# Fitting an antibody to curlin subunit CsgB

How does an antibody grip a surface where greasy side chains sit among glycines and polar groups? This site on curlin subunit CsgB from Alishewanella poses that problem: a binder has to cover hydrophobic patches on loops and strands without stranding nearby hydrogen-bond partners. All structures and binding outcomes here are computed, and none has been tested experimentally.

Target sequence: MGVAEVSANDASISLAQLLDRHGNSNALVILQRGTVNSADVTQSGLANVAELQQIGMLNEIALQQAGVGNQASVRQVGFGNQANLAQLGNANAISLEQWGGQSFDLTQIGNGIEISIVQY

Starting antibody Fv: VH: EVQLVQSGAEVKKPGESLKISCQAFGYTFTDYFIEWIRQMPGQGLEWIGLIFPFIFQVNYNENFKGQATLSADKSSSTAYLQWSSLKASDTAMYFCARIPDDDYYGLALDYWGQGTMVTVSS VL: DVVMTQTPLSLPVTPGEPASISCTSGQSLKDKSGNNLLHWYLQKPGQSPKLLIYKASNRESGVPDRFSGSGSGTDFTLKISRVEAEDVGVYFCSQLTRKRRTFGQGTKLEIK

Folding the sequences together gives this model.
Amino acid sequence: MGVAEVSANDASISLAQLLDRHGNSNALVILQRGTVNSADVTQSGLANVAELQQIGMLNEIALQQAGVGNQASVRQVGFGNQANLAQLGNANAISLEQWGGQSFDLTQIGNGIEISIVQY
Amino acid sequence: EVQLVQSGAEVKKPGESLKISCQAFGYTFTDYFIEWIRQMPGQGLEWIGLIFPFIFQVNYNENFKGQATLSADKSSSTAYLQWSSLKASDTAMYFCARIPDDDYYGLALDYWGQGTMVTVSS
Amino acid sequence: DVVMTQTPLSLPVTPGEPASISCTSGQSLKDKSGNNLLHWYLQKPGQSPKLLIYKASNRESGVPDRFSGSGSGTDFTLKISRVEAEDVGVYFCSQLTRKRRTFGQGTKLEIK
């Protein structure tokens, strides 16, 4: 079981660069501003990276990463945003930005699936 | 010492607009949420909405969308409530209150302004 | 909307006697950590409301220990072990768990 390290500053990092920067460890950064914000993260496997930011109140993230080299970047701004995300496989990437009280659910199953979503 | 100081009482006629202020003292204004709540004479408390001055995000009671407008001025540490096209039924005491930036309080309102009485009559 | 129901709405009390106020929510007020996000306020005559109890059972600074809160989920109680004249006013329970704050109807405590 790897120890999470604070790193990665963009979602376009290739799988090779990600593994080189983090080795085989999973990495998790959670930044919260405001109150009653919740992030529930499960990372199983190797070199999965999550960068989560919640600004406001009553924002919720549930994230599951299972496999190798999955990347997730989630930014919630406002009141009562909800994200329920799963990446099952390898080298999948998601970038999600929610403004206001948005809801988004997504499961990526496969390899190398990339998606970028902005809700407002 | 933490204080929320509201603008003075107002007497209005139906159809006029309202703008009341809530100035914050003794804390970092952008770190705390401000809620607006009104109380009609002899009645309970009615939530109007809230604002997070840090990001200027506003959440309104659906019953007051289109009537109430919340705003904030970071430079004067002041939150504002504007109300368009007042009716006699909008006669109430209007309060601002803050939510601490501290999960220990669980979204409680730890400080309230003194209230602004607004009377709407023809 | 989470409906908050207070009972009784009027509470005449003899000084020195206990008082109890019930607040029931239409939905659970627990957050993911198990905290009960239910708060009690007192509005004394001619004043703004003031926080008494936060998160169901925690007294705000400066609140006398004769005030206590209890309950969980949907059922909550505020108790005053010995009512004093300064306790006169309207008591409100409140929550903000679903983006919209709601209040109970208020309980007017009076000395009889």

Numbering runs sequentially along each chain rather than by an antibody scheme. Each mutant is built on and compared with the current lead, initially this Fv.

## 1. Light-chain Lys99 to Phe

Is this mutant at least as good as the current lead? Yes, it is predicted to match it.

In CDR-L3, lysine only brushes target Phe79, Gly80 and Gly101, and phenylalanine finds no lasting partner. Heavy-chain CDR-H2 gains some packing and loses some. A nearby target ring evidently does not guarantee aromatic stacking, and lysine stays.

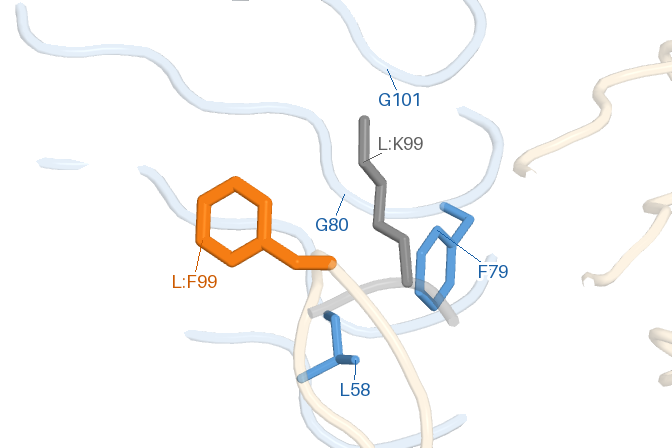
Light-chain Lys99 to Phe, with the old side chain gray, the new one orange, and target Leu58, Phe79, Gly80 and Gly101 blue. Dashes in these pictures mark polar contacts in a single prediction; the text goes by what most predictions agree on, which may be fewer bonds.

## 2. Heavy-chain Asp102 to Ser

Is binding preserved in this mutant? Yes, predicted binding is essentially unchanged.

Either residue at this CDR-H3 position merely grazes target Thr35, suggesting that the negative charge contributes little. The mutation is not kept.

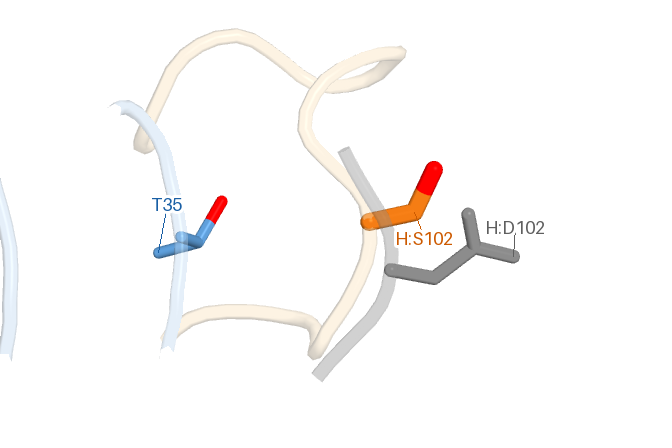
Heavy-chain Asp102 to Ser beside target Thr35.

## 3. Heavy-chain Ile99 to Val

Does this mutation make a better or a worse binder? A better one, by prediction.

Isoleucine in CDR-H3 skims target Thr35 and Met57, whereas valine settles against Met57. Elsewhere, heavy-chain Phe33 reaches target Gly78, heavy-chain Gln57 hydrogen-bonds to the backbone of target Phe79, and heavy-chain Ile55 trades target Ile55 for Trp99. Trimming one carbon may let the surfaces seat more closely. This mutant becomes the current lead.

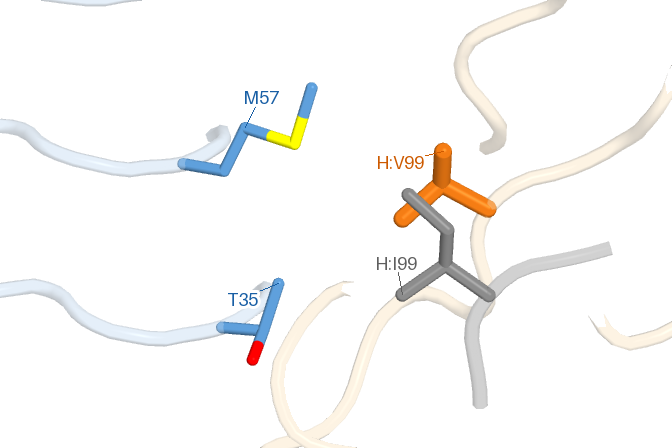
Heavy-chain Ile99 to Val beside target Thr35 and Met57.

## 4. Heavy-chain Val99 to Tyr

Does this mutant clear the bar set by the current lead? No, it is predicted to fall far short.

Valine rests against target Met57, but the tyrosine mutant cannot be placed reliably, so its contacts are unknown. With valine ahead of both isoleucine and tyrosine, limited room is a plausible explanation. Valine stays.

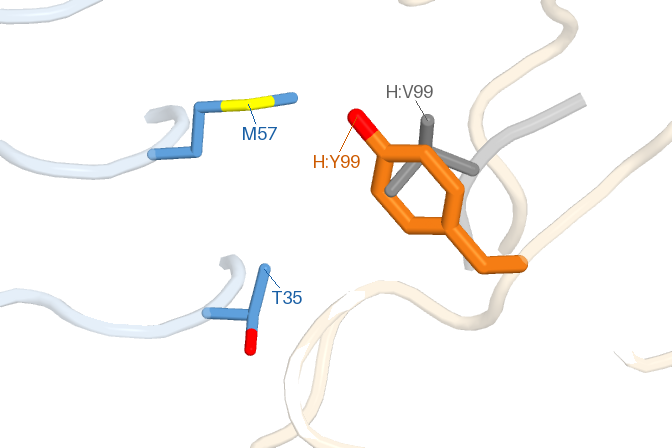
Heavy-chain Val99 to Tyr with target Thr35 and Met57.

## 5. Heavy-chain Asp101 to Gly

Does binding survive this mutation? Yes, it is expected to remain about the same.

This CDR-H3 aspartate lightly touches target Arg33, Gly34 and Thr35, and glycine retains only a faint contact with Gly34. There seems to be little to lose at this stage. Aspartate is retained.

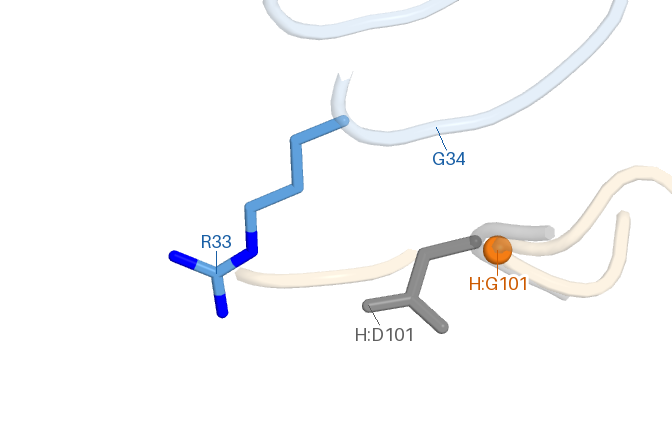
Heavy-chain Asp101 to Gly near target Arg33 and Gly34.

## 6. Light-chain Lys32 to Arg

Is the resulting binder better or worse? Neither; predicted binding stays comparable.

This CDR-L1 lysine forms a salt bridge with target Glu60 in the starting design, but only grazes Ser38 and Glu60 in the current lead. Arginine hydrogen-bonds to target Ser38 and pairs with target Asp40. The cost of stripping water from these groups may cancel the benefit. Lysine stays.

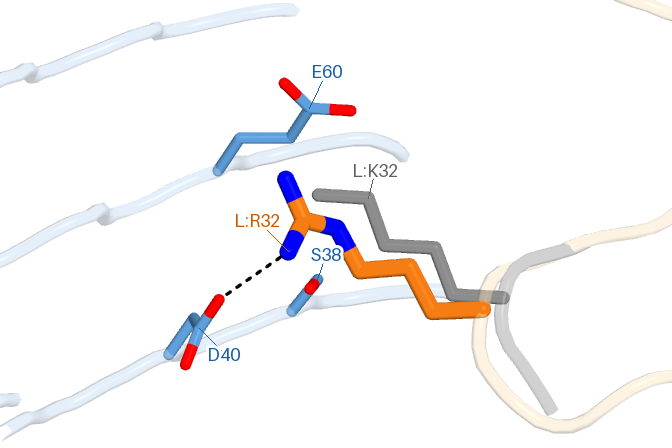
Light-chain Lys32 to Arg with target Ser38, Asp40 and Glu60.

## 7. Heavy-chain Phe56 to Asn

Does this mutant measure up to the current lead? Yes, and it is predicted to surpass it.

Neither residue at this CDR-H2 position holds a stable contact with the target, so contacts do not explain the gain. A polar side chain may simply suit the loop better. Asparagine is carried forward.

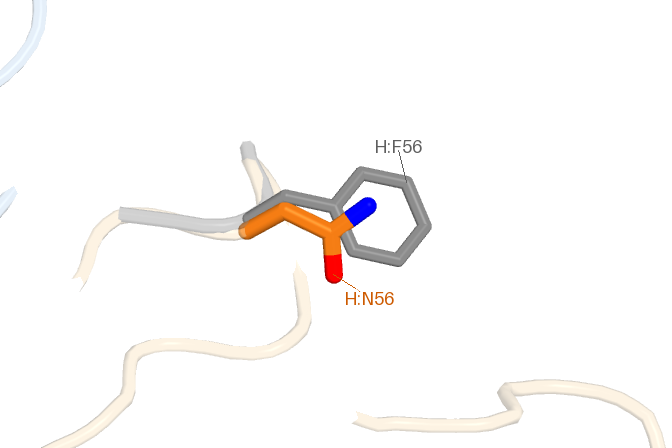
Heavy-chain Phe56 to Asn, with no target residue close enough to draw.

## 8. Heavy-chain Leu107 to Thr

Is binding maintained after this mutation? Maintained and improved, according to the prediction.

Leucine in CDR-H3 lies against target Thr35, Val36, Met57 and Leu58, while threonine keeps only Met57 and Leu58. New hydrogen bonds join heavy-chain Asp101 to the backbone of target Gly34, and the backbone of heavy-chain Gly106 to target Thr35. Others disappear, between the heavy-chain Asp102 backbone and target Thr35, and between light-chain Arg98 and target Gln82.

The smaller side chain may let the loop settle more favorably while preserving useful hydrophobic contact. Threonine joins the current lead.

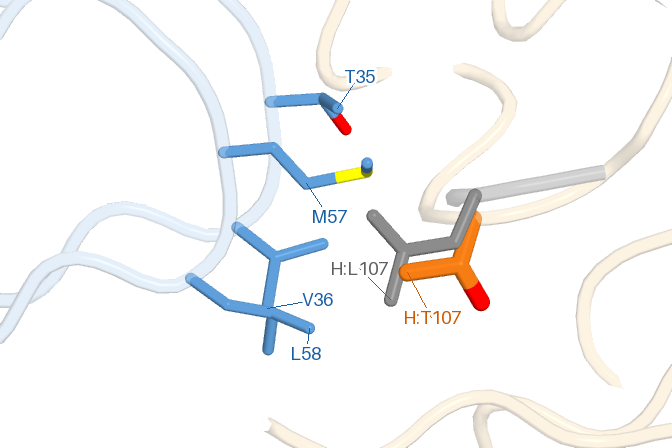
Heavy-chain Leu107 to Thr with target Thr35, Val36, Met57 and Leu58.

## 9. Heavy-chain Phe33 to Ser and Ile55 to Arg

Does this pair make a better or a worse binder? A far worse one, as modelled.

Phenylalanine in CDR-H1 covers target Gly56, Met57, Gly78 and Phe79, whereas serine scarcely reaches Met57. In CDR-H2, arginine keeps isoleucine's contact with target Trp99 but loses Val77. Lost hydrophobic coverage is a likely cause, although neither mutation can be blamed individually. Both are dropped.

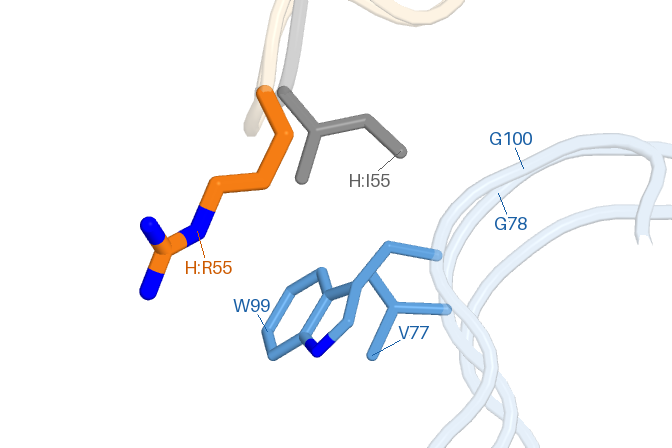
Heavy-chain Ile55 to Arg with target Val77, Gly78, Trp99 and Gly100.

## 10. Heavy-chain Gly106 to Tyr

Is this mutant at least the equal of the current lead? No, its predicted binding is far weaker.

Tyrosine keeps this CDR-H3 position's backbone hydrogen bond to target Thr35 and adds packing against Val36. However, heavy-chain Asp103 loses its hydrogen bonds to target Thr35 and the Val36 backbone. The salt bridge from light-chain Lys32 to target Glu60, present again in the current lead, also goes. The added bulk probably disturbs its neighbors, and glycine stays.

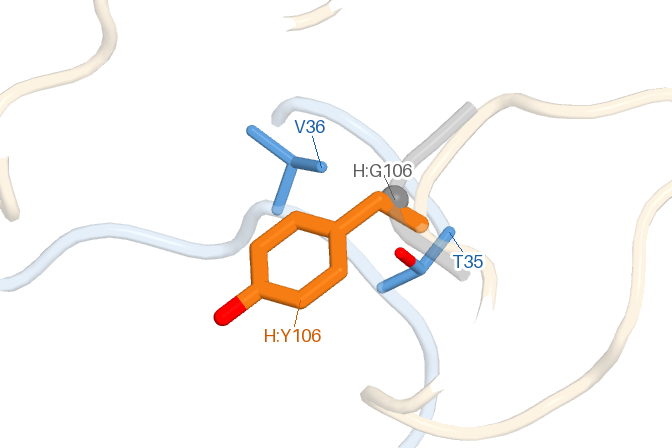
Heavy-chain Gly106 to Tyr beside target Thr35 and Val36.

## 11. Light-chain Asn35 to Asp

Is binding preserved here? Yes, computed binding is essentially preserved.

Neither side chain engages the target steadily from this CDR-L1 position, which may be why the added charge matters little. The current lead is unchanged.

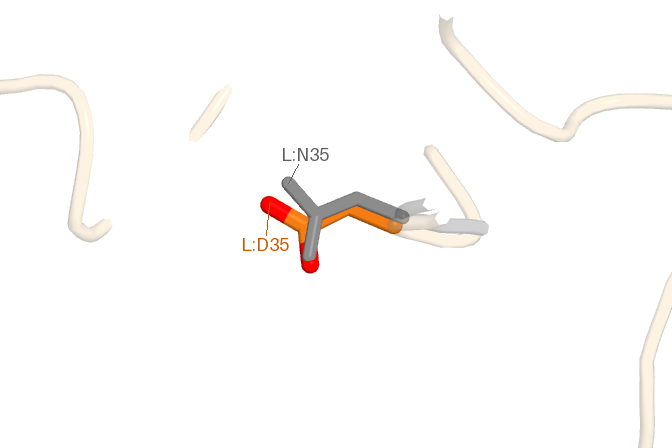
Light-chain Asn35 to Asp, with no target residue near enough to show.

## 12. Heavy-chain Gly106 to Arg and light-chain Asp31 to His

Do these mutations yield a better or a worse binder? A worse one, by prediction.

Arginine leans on target Val36 but gives up glycine's backbone hydrogen bond to Thr35. In CDR-L1, histidine touches target Val36 as aspartate does. Heavy-chain Gln57 gains contact with target Gly78, and the heavy-chain Asp102 backbone bonds to target Thr35, while light-chain Lys32 loses its bridge to target Glu60.

Crowding at heavy-chain position 106 would fit the tyrosine result too, but histidine's share cannot be separated. Neither mutation is kept.

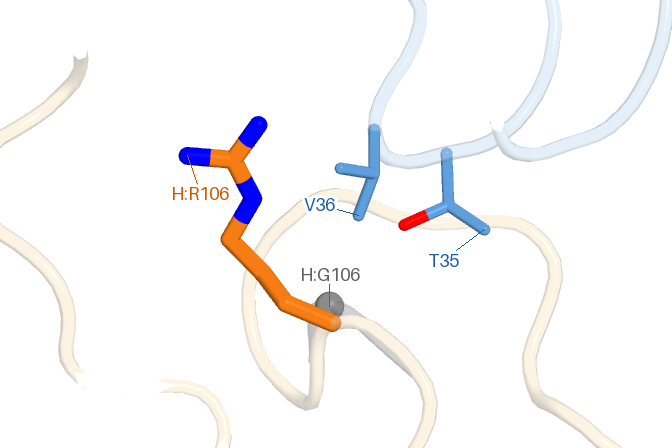
Heavy-chain Gly106 to Arg beside target Thr35 and Val36.

## 13. Heavy-chain Asp102 to Thr

Does this mutant reach the standard of the current lead? Yes, it is expected to match it.

Aspartate brushes target Gly34 and Thr35. Threonine makes a backbone hydrogen bond to Thr35, but heavy-chain Asp101 loses its bond to the target Gly34 backbone. The exchange appears even, and aspartate stays.

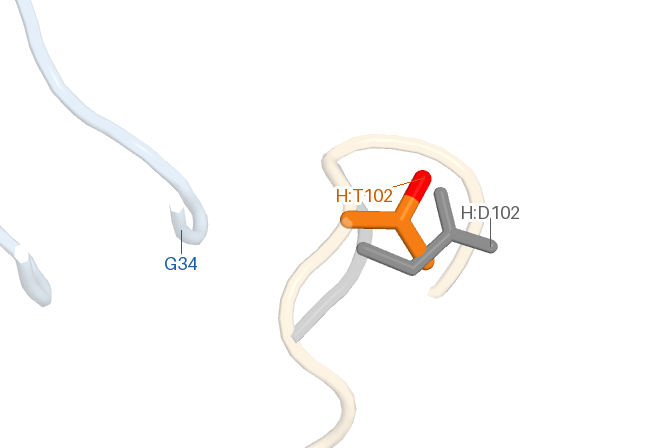
Heavy-chain Asp102 to Thr near target Gly34.

## 14. Heavy-chain Phe52 to Tyr and Tyr104 to Glu

Does binding hold up with this pair? It is predicted to hold and improve.

In CDR-H2, tyrosine lies over target Gly56 and Gly78 just as phenylalanine does. Position 104 in CDR-H3 has no persistent target contact before or after, and heavy-chain Asp103 loses a hydrogen bond to target Thr35. These contacts do not explain the improvement, and neither mutation can claim it alone. Both are kept.

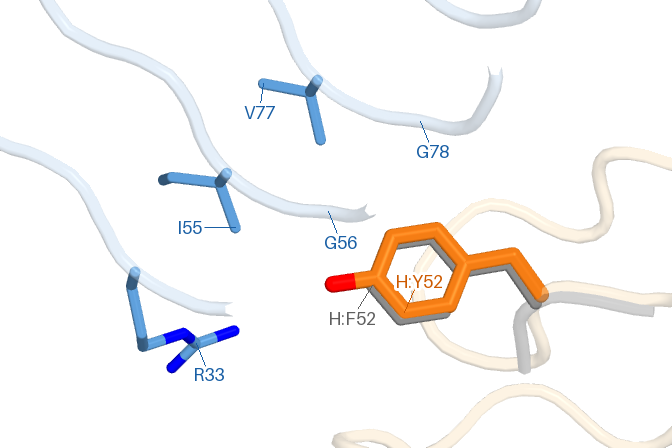
Heavy-chain Phe52 to Tyr with target Arg33, Ile55, Gly56, Val77 and Gly78.

## What this target asks of a binder

The best design overall is mutant 14, predicted to bind far better than the start. It carries heavy-chain Phe52 to Tyr, Phe56 to Asn, Ile99 to Val, Tyr104 to Glu and Leu107 to Thr.

Final sequence: VH: EVQLVQSGAEVKKPGESLKISCQAFGYTFTDYFIEWIRQMPGQGLEWIGLIYPFINQVNYNENFKGQATLSADKSSSTAYLQWSSLKASDTAMYFCARVPDDDEYGTALDYWGQGTMVTVSS VL: DVVMTQTPLSLPVTPGEPASISCTSGQSLKDKSGNNLLHWYLQKPGQSPKLLIYKASNRESGVPDRFSGSGSGTDFTLKISRVEAEDVGVYFCSQLTRKRRTFGQGTKLEIK

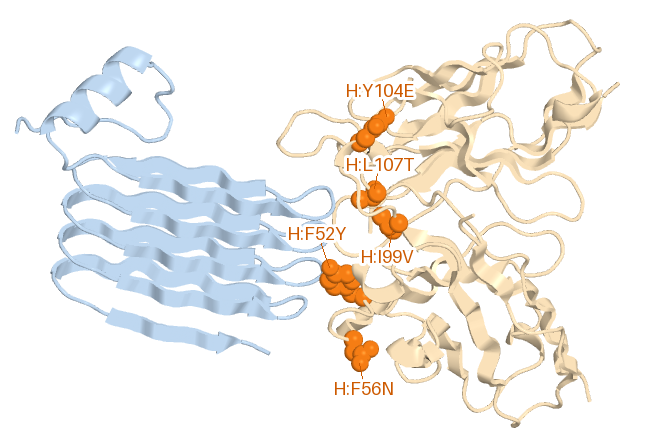
The final complex, with the target pale blue, the binder pale orange and the mutated side chains as orange spheres.

The predictions favor broad coverage of target Met57, Leu58, Phe79 and the adjacent glycines. Aromatic rings at heavy-chain positions 33 and 52 lie over those glycines, with leucines at heavy-chain 50 and light-chain 96 helping to cover Phe79. Hydrophobic heavy-chain Phe54 and Ile55 extend the patch toward target Val77 and Trp99. Beside target Met57, compact side chains are preferred: valine at heavy-chain 99 and threonine at 107.

Polar contacts surround this core. Heavy-chain Asp31 pairs with target Arg33, while heavy-chain Gln57, Asp101 and Asp103 hydrogen-bond to the target backbone. Glycine is favored at heavy-chain 106, where its backbone bonds to target Thr35, and asparagine over phenylalanine at the noncontacting heavy-chain 56.

The predictions argue against bulk at heavy-chain 99 or 106, and against making heavy-chain 33 and 55 polar together. They also give little reason to chase extra contacts at the rim, where even a new salt bridge can leave expected binding unchanged.